Biochemist: The site combines exposed hydrophobic side chains with a strand edge whose backbone needs hydrogen-bond partners. How does a small protein satisfy both? The target is the putative sorbose reductase like protein SOU2, from leotiomyceta.

Target sequence: MTTDVDSVFYCARAAGLHWRRQKLEQTTIDGKKLEPAFRQGSFVATASMSGSIVNVPQQQAAYNAAKAGVIHLCKSLAVEFVGFARVNTVSPGYIATEISSFAPSETKDVWRKKTPMGREGECHELKGAFLYLASDAASYTTGADLIVDGGLSNMVFNVE

Starting minibinder, 64 residues: SDIKVLVIPLGEGGEKAYLATMEEFLESLDESEDFFSDFEEVDEDDVENLDNFDDLRVVIVLLF

Folding the sequences together gives this model.
Amino acid sequence: MTTDVDSVFYCARAAGLHWRRQKLEQTTIDGKKLEPAFRQGSFVATASMSGSIVNVPQQQAAYNAAKAGVIHLCKSLAVEFVGFARVNTVSPGYIATEISSFAPSETKDVWRKKTPMGREGECHELKGAFLYLASDAASYTTGADLIVDGGLSNMVFNVE
Amino acid sequence: SDIKVLVIPLGEGGEKAYLATMEEFLESLDESEDFFSDFEEVDEDDVENLDNFDDLRVVIVLLF
């Protein structure tokens, strides 16, 4: 838990110091005029839909707490970095990966049934979230957590 | 896009960082076990002090 939050904070602090200097000074490291002029940076961290909901039946309280910590840390940093950077998170649901291919088929069936879209996402289905948050299309978006989970976090348990 | 991105995957025993364009990063999501093998690895000292990267505009931290 603390390791994930600390690591994200360390990365964000380094980026924030760098971009704040560029915003204030508008110079390259060599002291020349920065061209084009610096406007803002974009910091994006992944978290998890598990930072916002409690997955069952998995017992992953520490993982969930760490991901919630990353989300809230980034919301705090979004306010602190106003003027020189935006700070946002992407929270994936169940994504089909090489590692997840080793999960038991019964486990994957639970994931699919709990996901309103009825399937795992693919890694490439995260592209839009990263592209949006990284680019000027998201110029008014900071402190956001963009959940990409096929609707899972909105699932009402105990309904068939 | 030629936007420079620092990609920092966490959880593999250390903080390794990689420089890429945004396009290269997005293409890496098209399914590969070796997402970062084609990217330029950044020295450990440069991760702590980003002053040498005047054109860096995006930092992406990937938690697994």

Structural biologist: The starting design runs its third strand along the target's S42 to T46, lays its first helix over K127 and F130, and drapes a loop across H18 and Q22. Nothing has been assayed, so all structures and binding effects here are a model's predictions.

Biochemist: What does L10I/F64Q do to the binder?

Structural biologist: It comes out ahead in the prediction and becomes the incumbent, so both swaps carry forward. I10, in a loop, touches the target's S7 as leucine did. At the C terminus, F64 only grazed the target's Y63 and K67, whereas Q64 makes backbone-mediated hydrogen bonds with them. A polar residue may suit that end better, though neither swap is isolated.

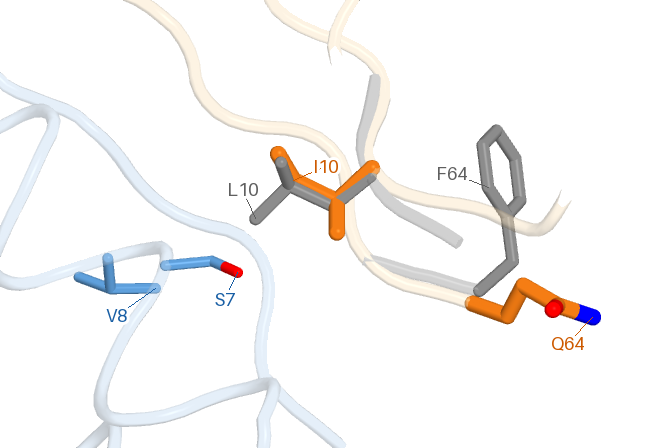
L10I and F64Q near the target's S7 and V8, with old side chains gray, new ones orange and target residues blue. In every panel, a dashed line is a polar contact in that particular model; only those that persist from model to model count as bonds in the text.

Biochemist: What about L29F/L63I?

Structural biologist: The mutant is level with the incumbent in silico, so the incumbent stays. In the first helix, F29 gives up leucine's backbone hydrogen bond to the target's H124, but adds C123 and L126 to its contacts with K127 and F130. Near the tail, I63 keeps leucine's contacts, although Q64 loses its bond to the target's Y63. Gains and losses may cancel.

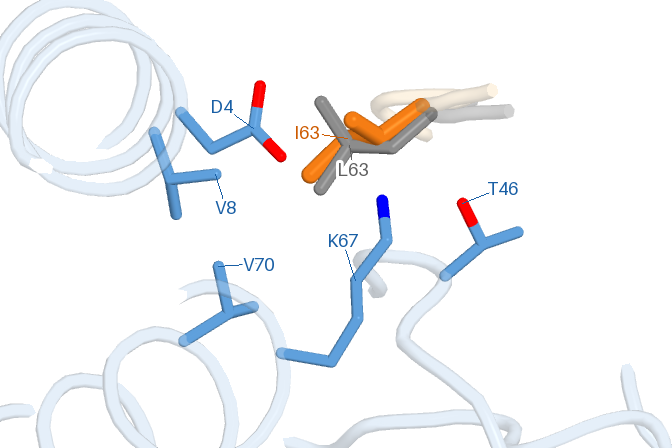
L63I with the target's D4, V8, T46, K67 and V70.

Biochemist: And D54L/V59L?

Structural biologist: That is predicted to bind much more weakly. In the loop, D54 hydrogen-bonds with the target's Q22 and the backbone of its I29. Leucine keeps only the contact with T28, and the binder's F53 also loses its bond to H18. On the strand, L59 retains valine's contacts. I suspect the lost polar links, but either swap could contribute.

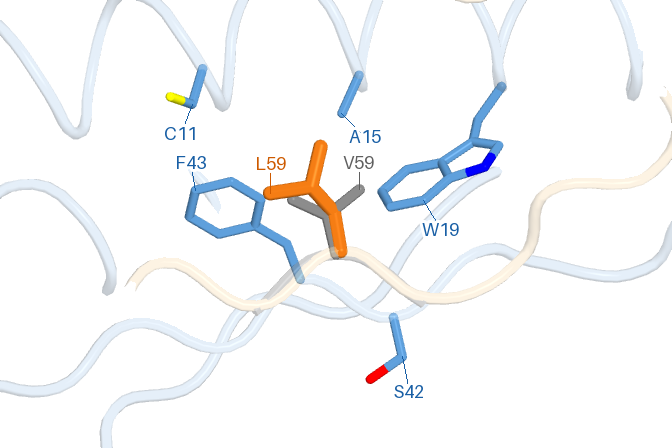
V59L among the target's C11, A15, W19, S42 and F43.

Biochemist: How does V59I fare?

Structural biologist: The prediction is essentially unchanged. Isoleucine, beta-branched like valine, preserves the strand pairing and still rests against the target's W19 and F43. It reaches A15, but the binder's L50 loses that same contact, so the extra carbon seems to add little.

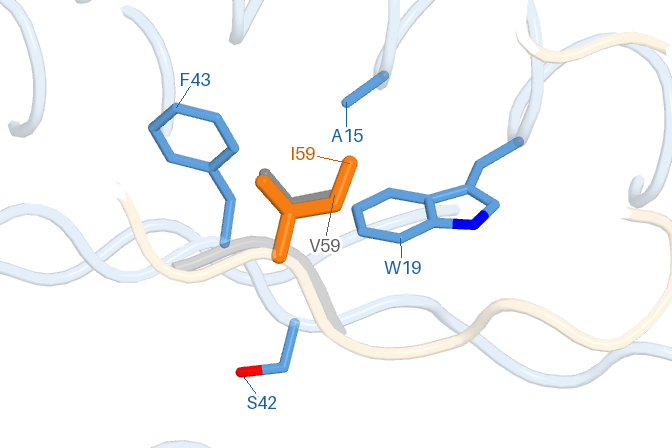
V59I beside the target's A15, W19, S42 and F43.

Biochemist: What happens with L29S/Q64F?

Structural biologist: It underperforms heavily in silico. Serine has no lasting contact where leucine met the target's H124, K127 and F130, and the restored F64 gives up the tail's hydrogen bonds. The binder shifts, taking its M22 off F130 and its E48 off the target's Y10. Serine is probably too small and polar here, though the tail swap may share the blame.

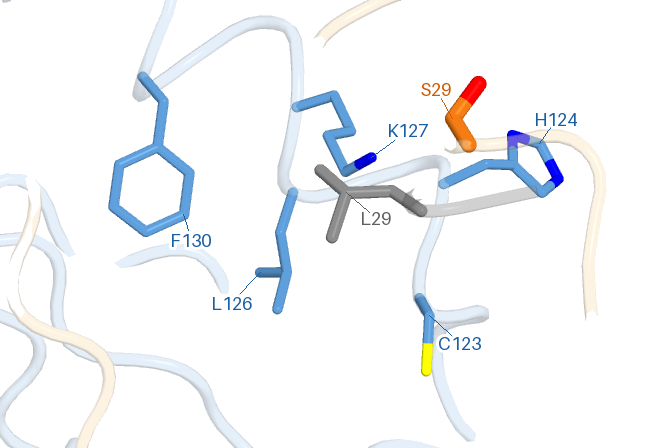
L29S with the target's C123, H124, L126, K127 and F130.

Biochemist: Take F25L/V47I.

Structural biologist: This one comes out behind in the prediction. F25, in the first helix, lay against the target's F130, and leucine finds no stable partner. The binder's M22 and L29 leave F130 too, and L29 loses its bond to H124. Position 47, in the second helix, only skims the target's Y10 and A14 either way, so losing the aromatic ring is the likelier cause.

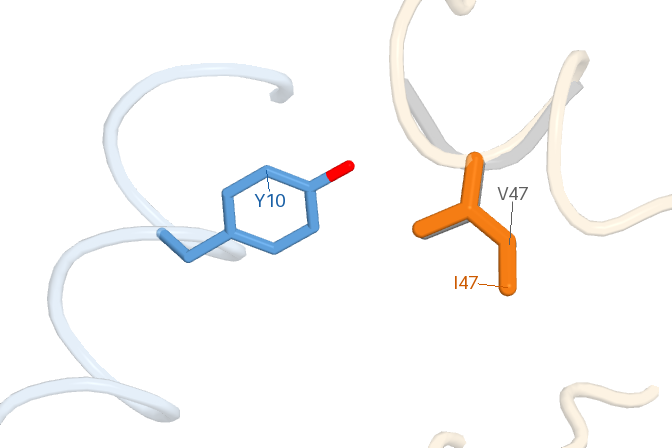
V47I near the target's Y10.

Biochemist: And R57V/L62Y?

Structural biologist: It falls far behind in the prediction, with no reliable placement on the target. R57, just before the third strand, hydrogen-bonded to the target's Q22, lay against F38 and paired with the backbone of S42. L62, on the strand, touched F130. Valine lacks arginine's reach and tyrosine might crowd F130, but without a trustworthy pose those are guesses.

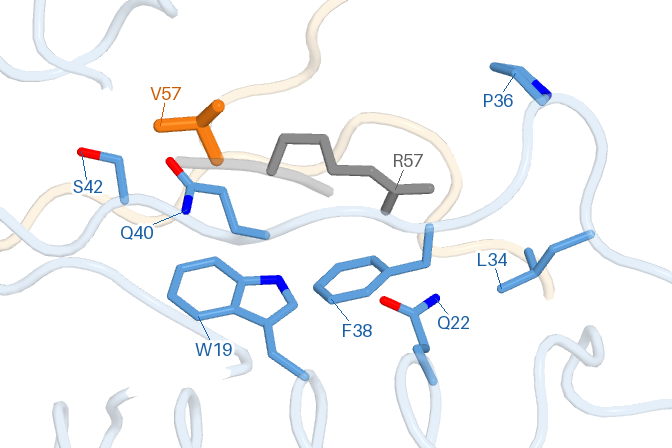
R57V, laid onto the earlier design's pose, near the target's W19, Q22, F38 and S42.

Biochemist: What does L29F do alone?

Structural biologist: It ties with the incumbent in silico. The ring again spreads over the target's C123, L126, K127 and F130, while the bond to H124 disappears. Broader hydrophobic contact may make up for that bond.

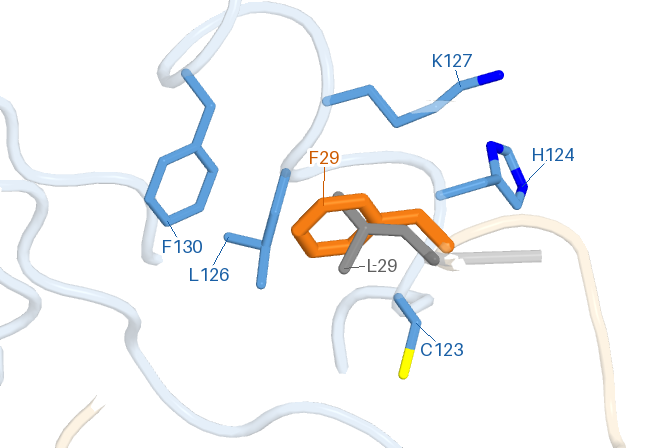
L29F alongside the target's C123, H124, L126, K127 and F130.

Biochemist: How about F25L/L26E?

Structural biologist: The mutant is predicted to bind more weakly. L25 moves from the target's F130 to L131, and E26 keeps L131 but loses leucine's contact with K127, forming no salt bridge there. The binder's M22 and L29 also leave F130. The helix appears to slide, and new contacts, such as its S28 bonding to K127, apparently fail to compensate.

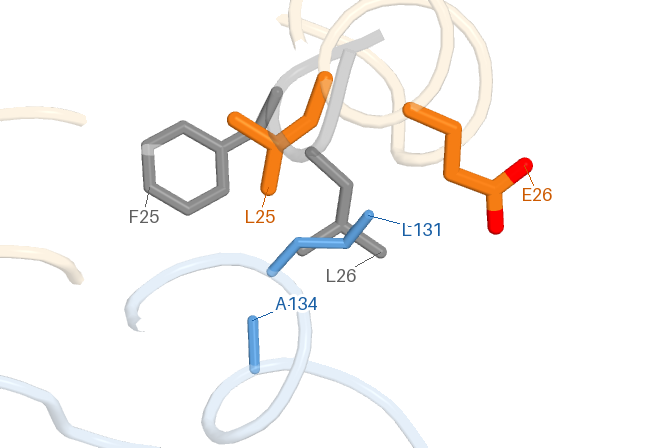
F25L and L26E near the target's L131 and A134, with the old binder laid onto the new pose.

Biochemist: What about I60A, on the third strand?

Structural biologist: It underperforms in silico. Isoleucine reached the target's F130, whereas alanine merely brushes V44. The binder's M22 also loses F130 and its L29 loses the H124 bond, although E27 gains a salt bridge with K127. I infer that I60 helps seat the helix as well as covering F130 itself.

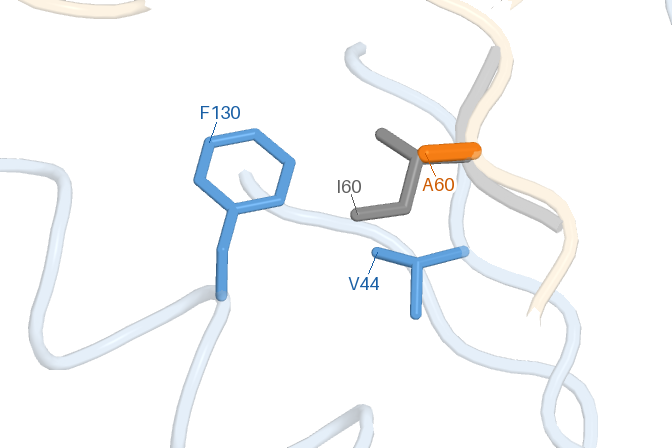
I60A with the target's V44 and F130.

Biochemist: And I8Y/F25I?

Structural biologist: Predicted binding is much weaker. On the first strand, Y8 touches the target's C11 as isoleucine did. I25 cannot hold phenylalanine's contact with F130, M22 comes away from F130 and A134, and the binder's L29 loses its H124 bond. This resembles the other mutants lacking F25, though the bulky tyrosine could add to the damage.

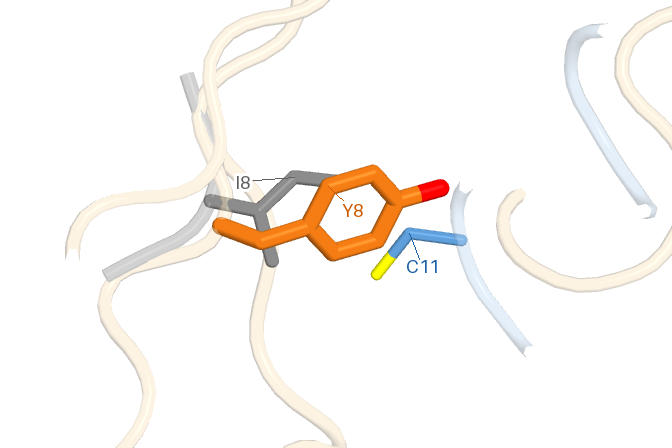
I8Y next to the target's C11.

Biochemist: What does L63I do by itself?

Structural biologist: It neither gains nor loses in the prediction. Both isomers nestle against the target's D4, V8 and V70 and hydrogen-bond through the backbone to T46. Q64 again loses its bond to the target's Y63, which suggests that this bond matters little on its own.

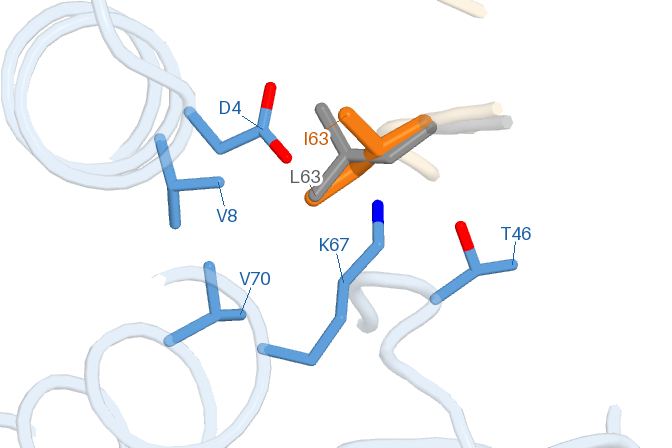
L63I surrounded by the target's D4, V8, T46, K67 and V70.

Biochemist: How does L26E/V61P turn out?

Structural biologist: It comes out far behind in the prediction. P61 keeps valine's contacts with the target's C11, F43 and A45, but the backbone bonds to V44 and T46 vanish. Proline has no amide hydrogen and fits a paired strand poorly. E26 again loses K127 as the helix moves from F130 toward L131, so both swaps may hurt.

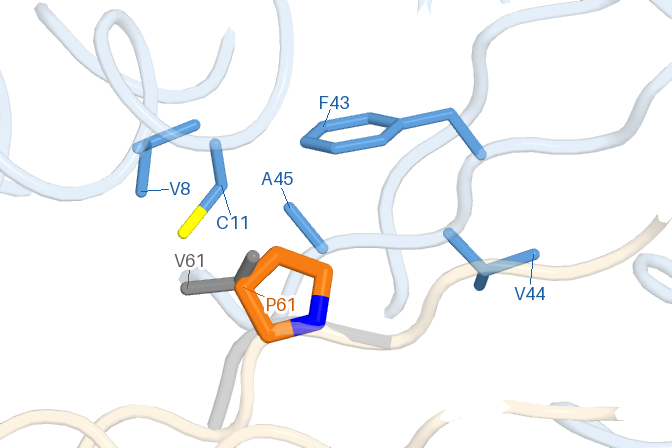
V61P with the target's V8, C11, F43, V44 and A45.

Biochemist: What about D51Q, in the loop?

Structural biologist: It performs much like the incumbent in silico. Glutamine leans on the target's I29 just as aspartate did, so the negative charge seems dispensable in this design.

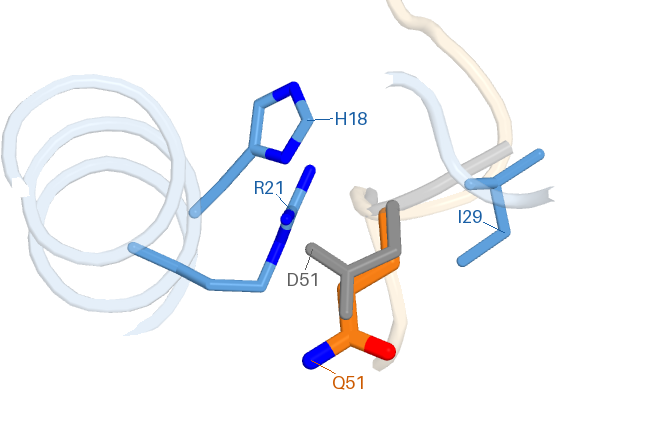
D51Q near the target's H18, R21 and I29.

Biochemist: And its neighbor, N52K?

Structural biologist: That mutant is predicted to bind more tightly and takes over as the incumbent. Lysine, like asparagine, hardly reaches the target's I29. Elsewhere, the binder's D30 settles against K127, and its D51 leaves the target's I29. These small changes don't clearly explain the gain.

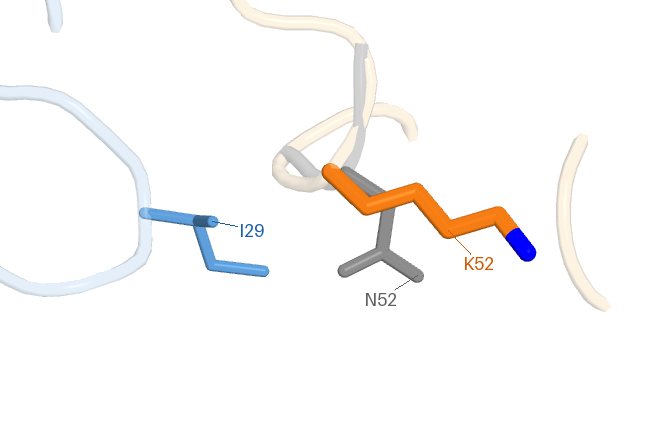
N52K near the target's I29.

Biochemist: With K52 in place, what does L29F do?

Structural biologist: The prediction is a draw. Phenylalanine makes the same trade, the target's H124 bond for C123 and L126. The binder's R57 picks up a hydrogen bond to the target's Q22, while D30 loses its close packing with K127. Either large hydrophobic residue seems to serve.

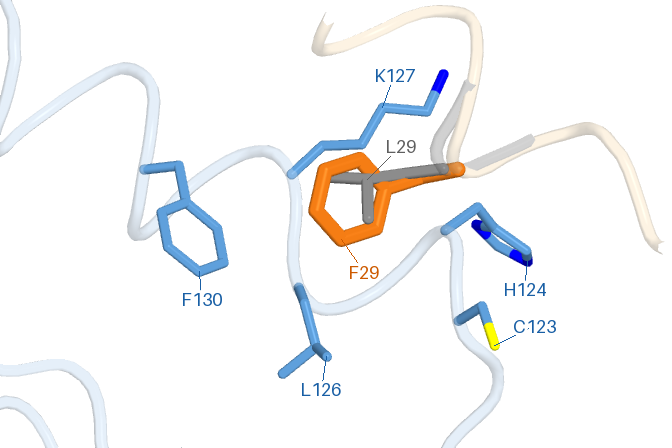
L29F with the target's C123, H124, L126, K127 and F130.

Biochemist: How about M22L?

Structural biologist: Predicted binding stays about the same. At this helix position, leucine keeps the target's A134 but loses methionine's contact with F130, and D30 eases away from K127. So M22 leaving F130 probably doesn't account for the earlier setbacks by itself.

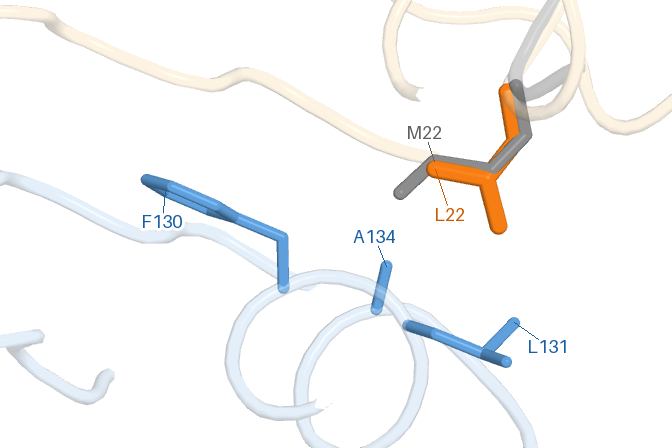
M22L beside the target's F130, L131 and A134.

Biochemist: And L29N?

Structural biologist: It underperforms the incumbent in silico. Asparagine keeps none of leucine's contacts with the target's H124, K127 and F130. D30 also loses its packing with K127, while M22 gains L131. Since asparagine is close to leucine in size, this single swap suggests that the position needs hydrophobic character.

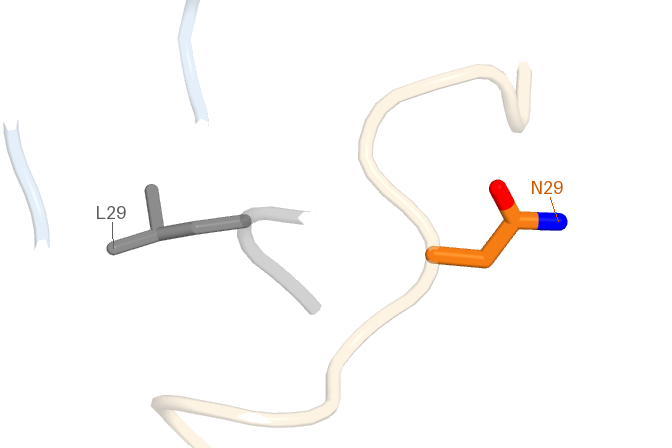
L29N, with the old binder laid onto the new pose and no target residue near enough to draw.

Biochemist: Which design is best overall?

Structural biologist: The one carrying L10I/N52K/F64Q, which outperforms the start in silico and has a confidently predicted interface.

Final sequence: SDIKVLVIPIGEGGEKAYLATMEEFLESLDESEDFFSDFEEVDEDDVENLDKFDDLRVVIVLLQ

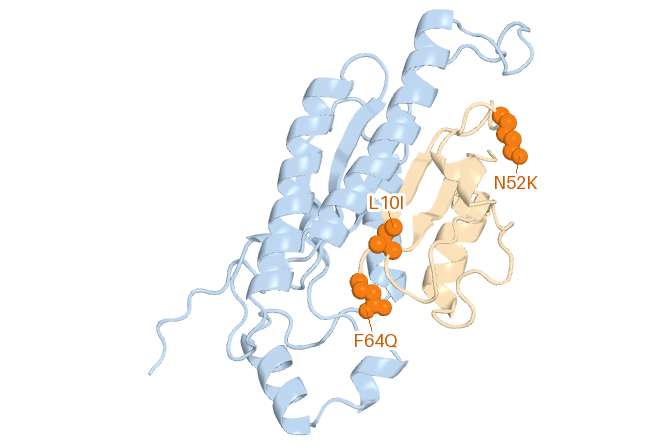
The whole final complex, with the target pale blue, the binder pale orange and side chains that differ from the start as orange spheres.

Biochemist: So what does this target want from a binder?

Structural biologist: The predictions favor a strand paired with the target's S42, V44 and T46, backed by hydrophobic cover around its F130. On the binder, that means valine or isoleucine at 59, valine at 61, a sizable hydrophobic residue such as isoleucine at 60, and leucine or isoleucine at 63. The helix does best with leucine or phenylalanine at 29 and accepts methionine or leucine at 22. F25, L26, D54, R57 and L62 look worth keeping, though each is only changed alongside another swap. Lysine is favored at 52 for unclear reasons, and Q64 together with I10.

The predictions argue against small or polar residues at 29 and against trimming 60 to alanine. Less certainly, they argue against proline in the paired strand, an acid at 26, losing the ring at 25 and replacing D54 with a hydrophobic residue.